Mutating a nanobody against a DUF1858 domain protein

A surface that mixes hydrophobic side chains with lysines poses a chemical problem: a binder must shield the greasy parts from water while leaving the charged tips solvated or paired. This site, on a DUF1858 domain-containing protein from Bacillota, was such a surface, built from helices and loops. No experiment stands behind the structures or binding outcomes described here; all are predictions.

Target sequence: MDFRSITVKECFDNPKAVAIIKEMAPSIMKYPIKLFNKKTCGEIFDLVVSKKILPEETAKKIEAAINEIL

Starting nanobody: QVQLQESGGGLVEAGGSLRLSCLGSGLISNFLPVGWFRQAPGKEREFVASIIISDGLTNYADSVKGRFTISRDNAKNTVYLQMSSLKPEDTAVYYCAGILTPFVAVWGQGTQVTVSS

Here is the predicted structure of the unmutated complex.
Amino acid sequence: MDFRSITVKECFDNPKAVAIIKEMAPSIMKYPIKLFNKKTCGEIFDLVVSKKILPEETAKKIEAAINEIL
Amino acid sequence: QVQLQESGGGLVEAGGSLRLSCLGSGLISNFLPVGWFRQAPGKEREFVASIIISDGLTNYADSVKGRFTISRDNAKNTVYLQMSSLKPEDTAVYYCAGILTPFVAVWGQGTQVTVSS
Repeated sequence: MDFRSITVKECFDNPKAVAIIKEMAPSIMKYPIKLFNKKTCGEIFDLVVSKKILPEETAKKIEAAINEIL
Repeated sequence: QVQLQESGGGLVEAGGSLRLSCLGSGLISNFLPVGWFRQAPGKEREFVASIIISDGLTNYADSVKGRFTISRDNAKNTVYLQMSSLKPEDTAVYYCAGILTPFVAVWGQGTQVTVSS
């Protein structure tokens, strides 16, 4: 599976993926991101990068790390 | 500043029903999604239900599917959570939340729902 193609629900229901996000981008955890459960993680990460919630370099590192545990 | 305010919480017997309301102080149409989270004592806040304001697309946590229904009334600037077949494990503080355009988190203050056996 590919991080950009899985849903927010699939990502945030995965304890290993949540642990990665909590460590690398704790600012994301303060948003009610699960309201977007049916959107893809690619869509949401692109949105939060475009709004400067998350640096693009950090987003790419998170994507790579989560891809290894999917 | 846009605010979300919950109402409709209370004490209800198991098997009963309750409707929560989430009223926006500004236009609800300016939210990307609105929905509900809940938090029981000593537990992390968990997702309950959401609605995408632009198209009405809904999503539910597995634990509430078939029992809870989220809806909106744009004219009343309100999102509703209709809860049916309530169980003691549904006891929690229920929070309305949304993401306001362009990307701002808004949380309500919470309303207590207590389901007695």

Numbering is sequential along each chain, rather than by an antibody scheme, and residues belong to the nanobody unless assigned to the target. At the start, framework residues and all three CDR loops surrounded target Pro32, Leu35 and Phe36, while CDR3 also reached target Tyr31 and a nearby helix. Each mutant was made from the current lead, initially this starting design, and compared with it.

After Ile52→Leu, predicted binding to the target was reduced. In CDR2, isoleucine had only grazed target Leu35 and Phe36, whereas leucine rested against target Phe36 and Lys39. The added contact did not explain the loss, and the lead kept isoleucine.

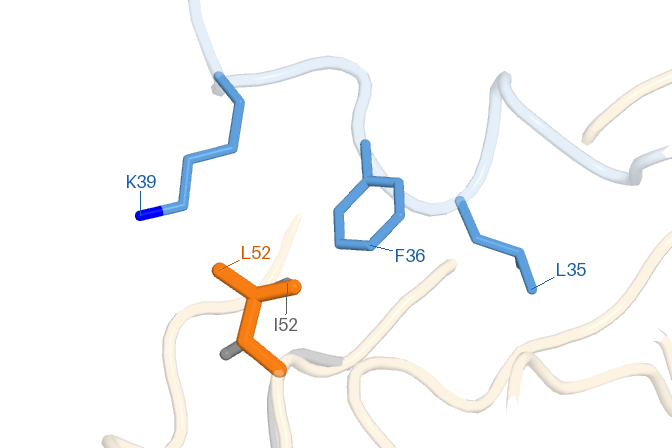
Ile52→Leu beside target Leu35, Phe36 and Lys39, with the old side chain gray, the new one orange and target residues blue. Throughout, dashed lines are the polar contacts of just the one model drawn; the discussion ignores those that don't recur across predictions.

One would expect the Gly35→Ala, Phe103→Leu mutant to bind much more weakly than the current lead, and it was dropped. Gly35 in CDR1 had skimmed target Leu35, while Phe103 in CDR3 had nestled among target Tyr31, Phe36, Leu47, Val48, Lys51 and Ile53. The mutant could not be placed reliably. Crowding at 35, loss of the broad ring at 103, or both might have been responsible.

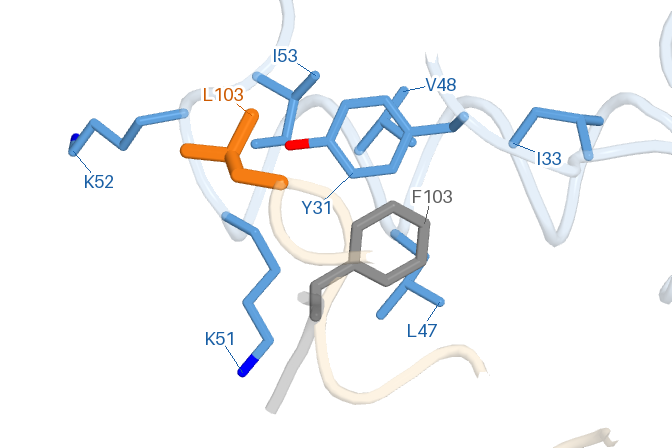
Phe103→Leu, overlaid on the earlier pose, with target residues including Tyr31, Leu47, Val48 and Ile53.

According to the prediction, the Val34→Ile mutant bound better than the current lead, and it took over that role. Both CDR1 side chains only brushed target Leu35, so the contacts offered no explanation. The extra carbon may have helped support the loop from within.

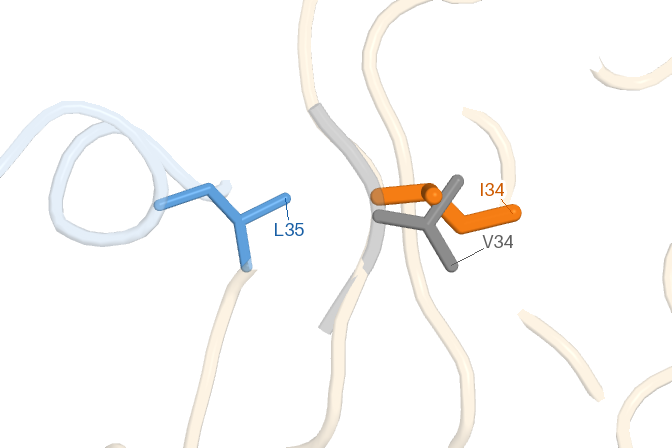
Val34→Ile near target Leu35.

With Gly98→Trp and Ile99→Val, the modelled association deteriorated sharply, and neither was kept. In CDR3, Gly98 had lain at the edge of target Pro32 and Leu35, and Ile99 against target Pro32 and Phe36. No dependable binding arrangement emerged. An indole may not fit where there had been no side chain, though the pair did not isolate that effect.

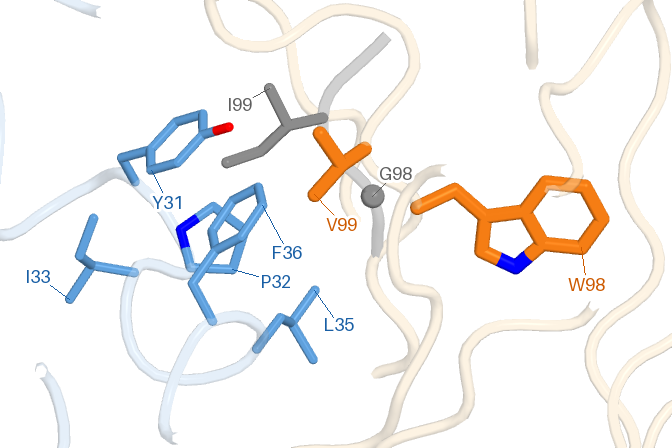
Gly98→Trp and Ile99→Val with target Tyr31, Pro32, Ile33, Leu35 and Phe36.

After Ser50→Asn, computed binding fell steeply, so serine stayed. Both CDR2 residues touched target Leu35 and hydrogen-bonded to its backbone. Framework Trp107 gained a hydrogen bond to the backbone of target Lys30, but Ile52 lost a contact with target Phe36 and Thr58 lost its backbone bond to target Lys38. The longer amide perhaps preserved its own bond by displacing the rest of CDR2.

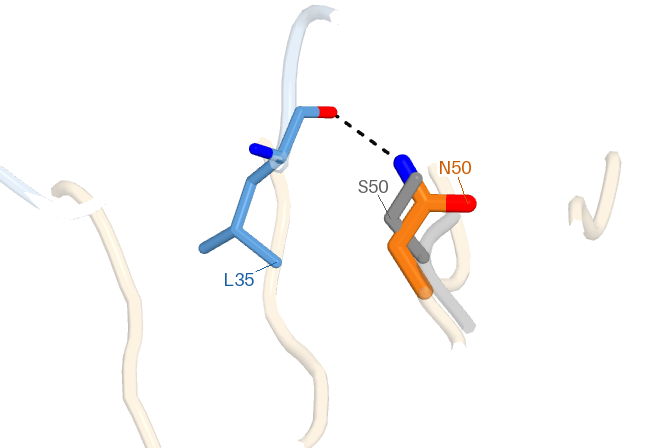
Ser50→Asn beside target Leu35.

The Gly98→Asn mutant would be expected to bind far more weakly than the current lead, and it was discarded. Asparagine lost glycine's light contact with the target, and the nanobody shifted. Asn59 reached target Leu35 and Pro102 reached target Ile33 and Phe36, but Leu32 left target Phe36 and Phe37 left target Lys34 and Leu35. This single mutation suggested that the position needed glycine's small size or backbone freedom.

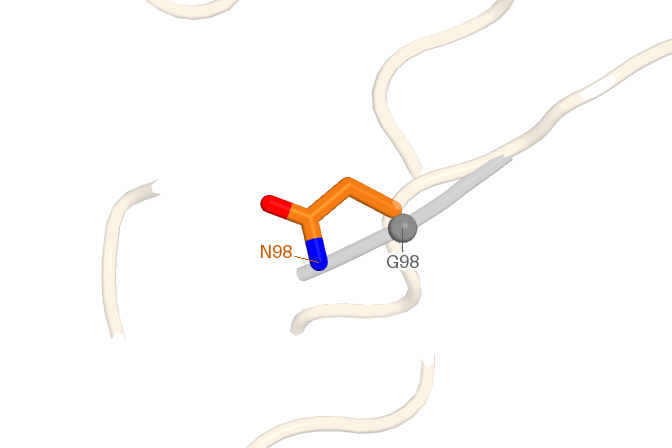
Gly98→Asn, with the old binder overlaid on the new pose and no target residue close enough to draw.

The prediction had the Ile99→Val, Thr101→Leu mutant binding about as well as the current lead, which stayed in place. Valine retained the contacts with target Pro32 and Phe36, neither residue at 101 engaged the target consistently, and Phe103 gained a backbone hydrogen bond to target Tyr31. Valine thus seemed tolerable at 99, pointing to Trp98 as the likelier cause of the earlier pair's decline.

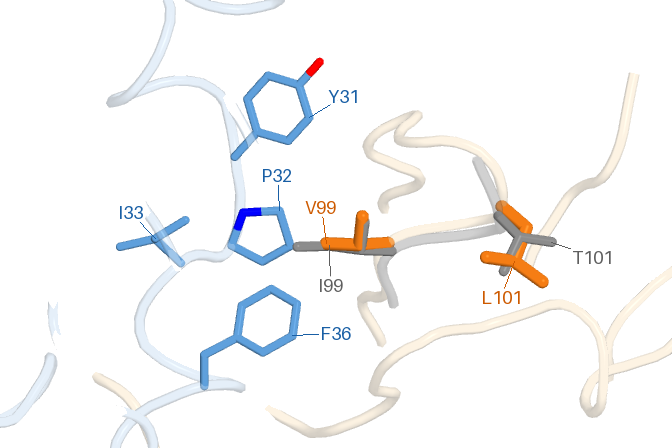
Ile99→Val and Thr101→Leu with target Tyr31, Pro32, Ile33 and Phe36.

With Gly35→Asp and Asn59→Thr, the predicted association became much weaker, and both were set aside. Gly35 had bordered target Leu35 and Asn59 in CDR2 had leaned on target Lys38, but the mutant had no trustworthy placement. Burying a carboxylate beside a leucine would be costly, though the threonine could also have contributed.

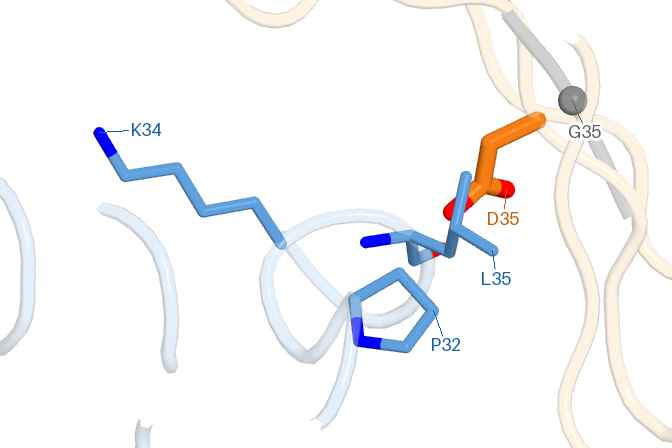
Gly35→Asp, overlaid on the earlier pose, with target Pro32, Lys34 and Leu35.

After Thr101→Val and Val104→Arg, computed binding improved, and this mutant became the current lead. CDR3 position 101 still had no lasting target contact, and arginine, like the valine before it, only brushed target Tyr31. The contacts left the gain unexplained, and neither mutation could be credited alone.

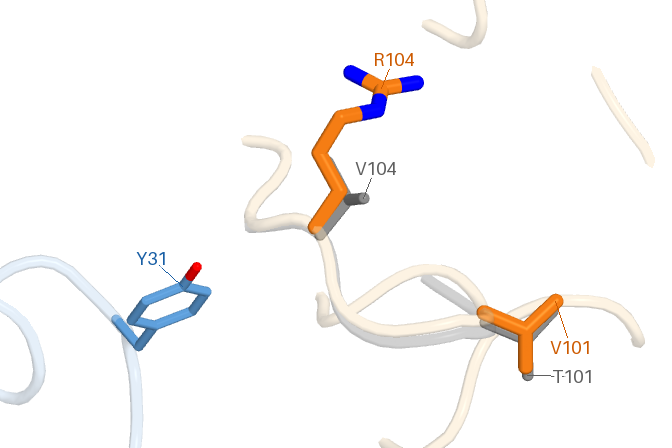
Thr101→Val and Val104→Arg with target Tyr31.

One would expect the Asp55→Glu mutant to bind about as tightly as the current lead, so aspartate remained. Both acids formed a salt bridge from CDR2 to target Lys39, whose flexible chain presumably accommodated the extra methylene.

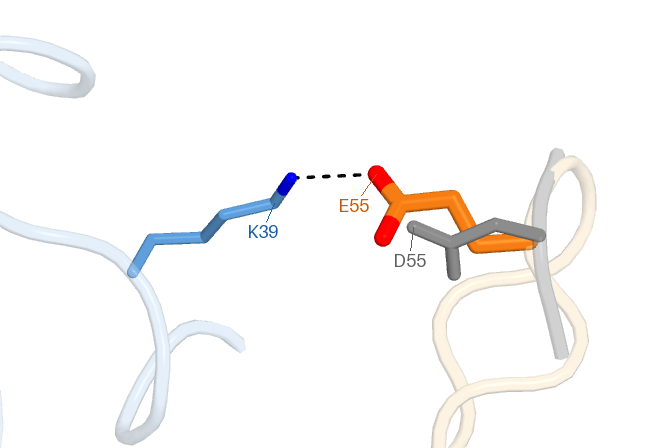
Asp55→Glu beside target Lys39.

According to the prediction, the Leu57→Trp, Arg104→Leu mutant bound far worse than the current lead, and it went no further. Tryptophan lay against target Lys38 as leucine had, and position 104 still grazed target Tyr31, but Thr58 lost its backbone hydrogen bond to that lysine. The bulky ring may have disturbed the neighboring CDR2 backbone, although removing the arginine could also have mattered.

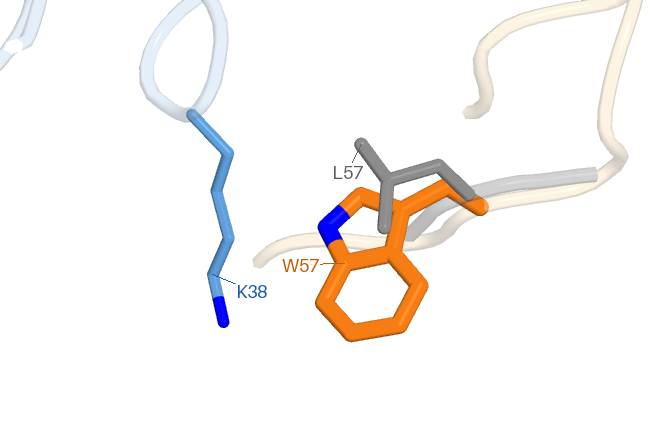
Leu57→Trp beside target Lys38.

With Asp55→Thr and Asn59→Thr, the modelled association weakened, and the lead was retained. Thr59 preserved the contact with target Lys38, whereas neutral Thr55 gave up the salt bridge to target Lys39. Since glutamate had been tolerated, the missing charge was a plausible but unisolated cause.

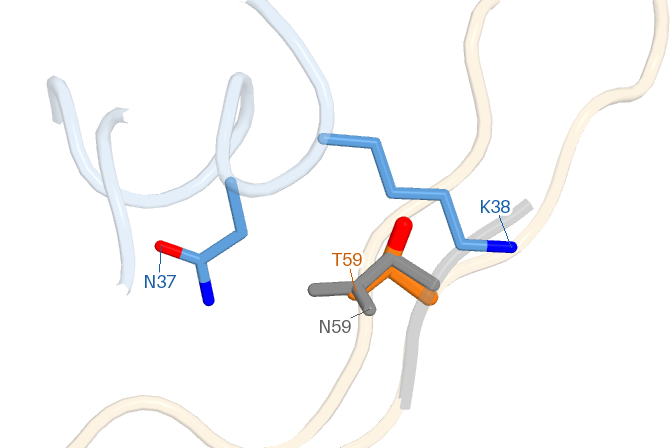
Asn59→Thr with target Asn37 and Lys38.

After Pro33→Phe and Leu57→Tyr, predicted binding dropped greatly, and neither was adopted. Pro33 in CDR1 had sat against target Leu35 and Phe36, and Leu57 against target Lys38. The mutant's position on the target could not be established; either aromatic ring might have been too large.

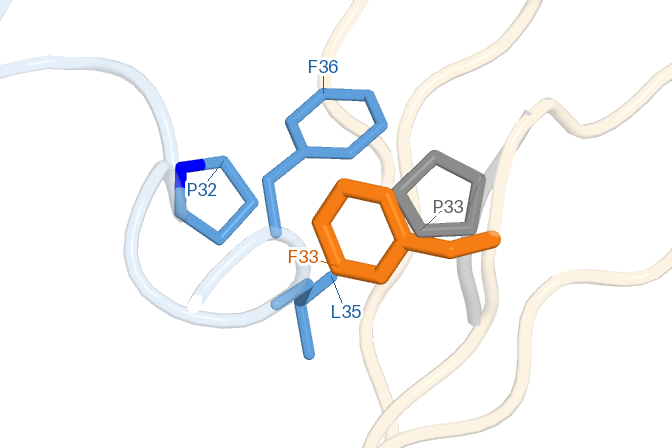
Pro33→Phe, overlaid on the earlier pose, with target Pro32, Leu35 and Phe36.

The Pro33→Ile, Phe103→Ile mutant would be expected to bind much less tightly than the current lead, and it was left behind. Ile33 maintained proline's contacts, but Ile103 held only target Tyr31, Lys51 and Ile53, losing Leu47 and Val48. In CDR2, Ile52 parted from target Phe36, and Leu57 and Thr58 from target Lys38. Isoleucine probably could not span the hydrophobic patch as the ring had, though position 33 may have shared the blame.

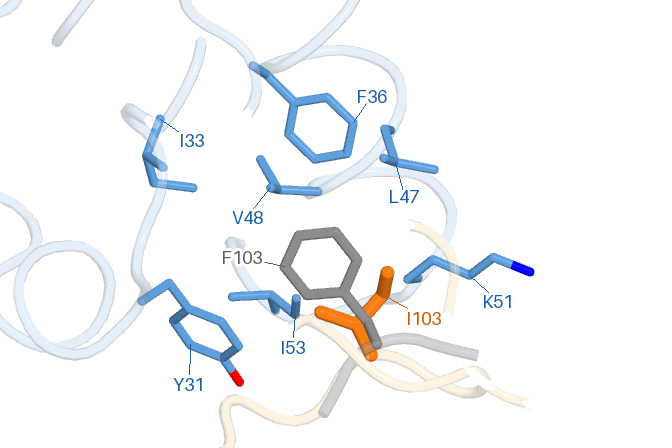
Phe103→Ile among target Tyr31, Ile33, Phe36, Leu47, Val48, Lys51 and Ile53.

By the prediction, the Gly35→Ile, Ala97→Thr mutant bound far worse than the current lead, and it was not pursued. Ile35 pressed on target Leu35 more fully than glycine had, but Thr97 in CDR3 lost alanine's contact with target Pro32. The nanobody moved: Leu32 and Pro33 left target Phe36, and Phe37 left target Pro32, while Leu32 found target Tyr31 and Lys51 and Leu57 found target Lys39. The added bulk seemed to push the partners out of register.

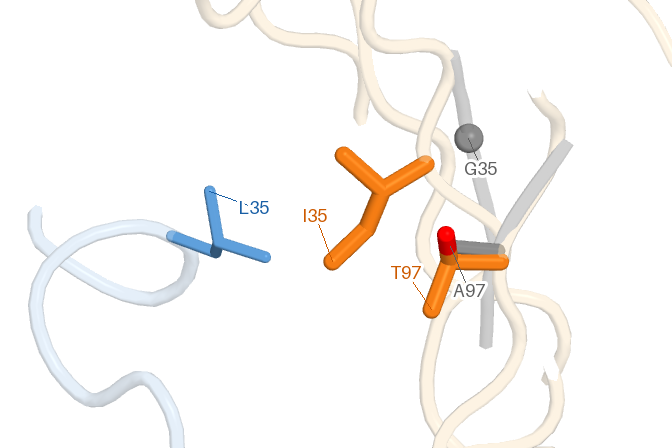
Gly35→Ile and Ala97→Thr near target Leu35, with the old binder overlaid on the new pose.

With Pro33→Val and Leu100→Thr, the computed association improved, making this mutant the current lead. Val33 kept the contacts with target Leu35 and Phe36, and CDR3 position 100 remained unengaged. Elsewhere, Ile52 reached target Lys39, and Val101 and Phe103 made backbone hydrogen bonds to target Lys51 and Tyr31, respectively. The loops may have settled more closely, through either mutation or both.

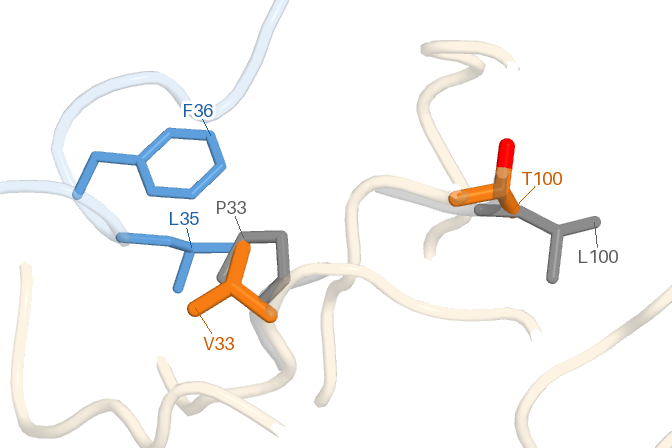
Pro33→Val and Leu100→Thr with target Leu35 and Phe36.

After Val33→Tyr and Gly98→Ala, predicted binding was greatly reduced, and the lead stood. Tyr33 still met target Leu35 and Phe36, and Ala98 still skimmed target Pro32 and Leu35. Ile99 gained target Tyr31, but Leu32 lost target Phe36 and Ile52 lost both target Phe36 and Lys39. Either enlargement could have wedged neighboring residues away.

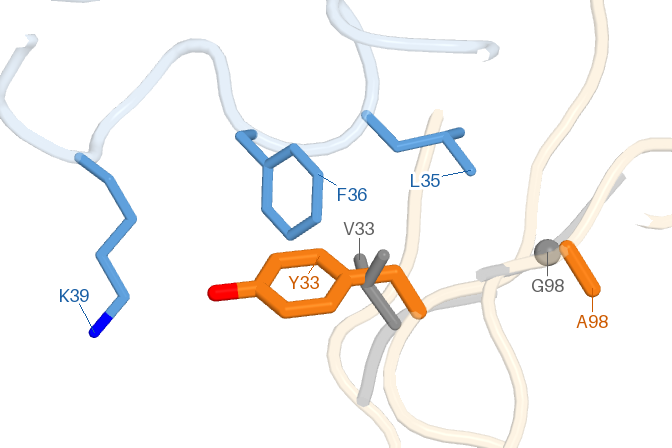
Val33→Tyr and Gly98→Ala with target Leu35, Phe36 and Lys39.

The best design overall carried Pro33→Val, Val34→Ile, Leu100→Thr, Thr101→Val and Val104→Arg. It was predicted to bind far better than the starting nanobody, with a confidently modelled interface.

Final nanobody: QVQLQESGGGLVEAGGSLRLSCLGSGLISNFLVIGWFRQAPGKEREFVASIIISDGLTNYADSVKGRFTISRDNAKNTVYLQMSSLKPEDTAVYYCAGITVPFRAVWGQGTQVTVSS

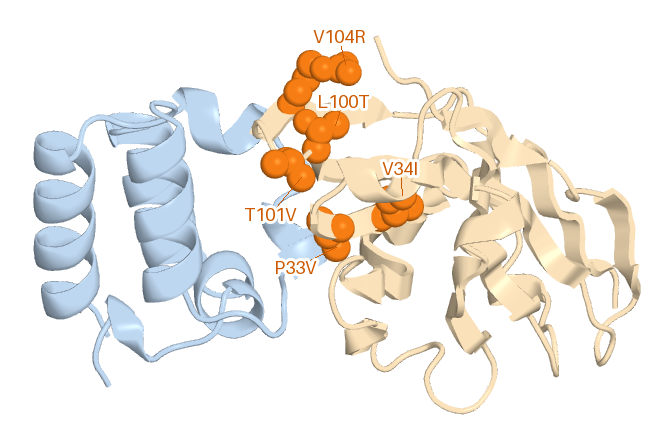
The final complex, with the target pale blue, the nanobody pale orange and side chains that differ from the start as orange spheres.

The predictions favored a close hydrophobic fit around target Pro32, Leu35 and Phe36, supplied by Leu32, Val33, Ile52, Ala97 and Ile99 together with framework Phe37, Phe47 and Trp107. They favored phenylalanine at 103, spanning target Tyr31 and the helix bearing Leu47 and Val48. The polar contacts suited a small serine at 50 for the backbone of target Leu35, an acid at 55 near target Lys39, and backbone hydrogen bonds from Thr58, Val101 and Phe103. The retained residues at 34, 100, 101 and 104 suggested that side chains with little target contact could matter too.

What the predictions disfavored was mostly added bulk. Every mutant that replaced Gly35 or Gly98, or put an aromatic ring at 33 or 57, fared far worse, as did those with a smaller aliphatic residue at 103, although of these only Gly98→Asn was tested alone. Single mutations also argued against asparagine at 50 and leucine at 52.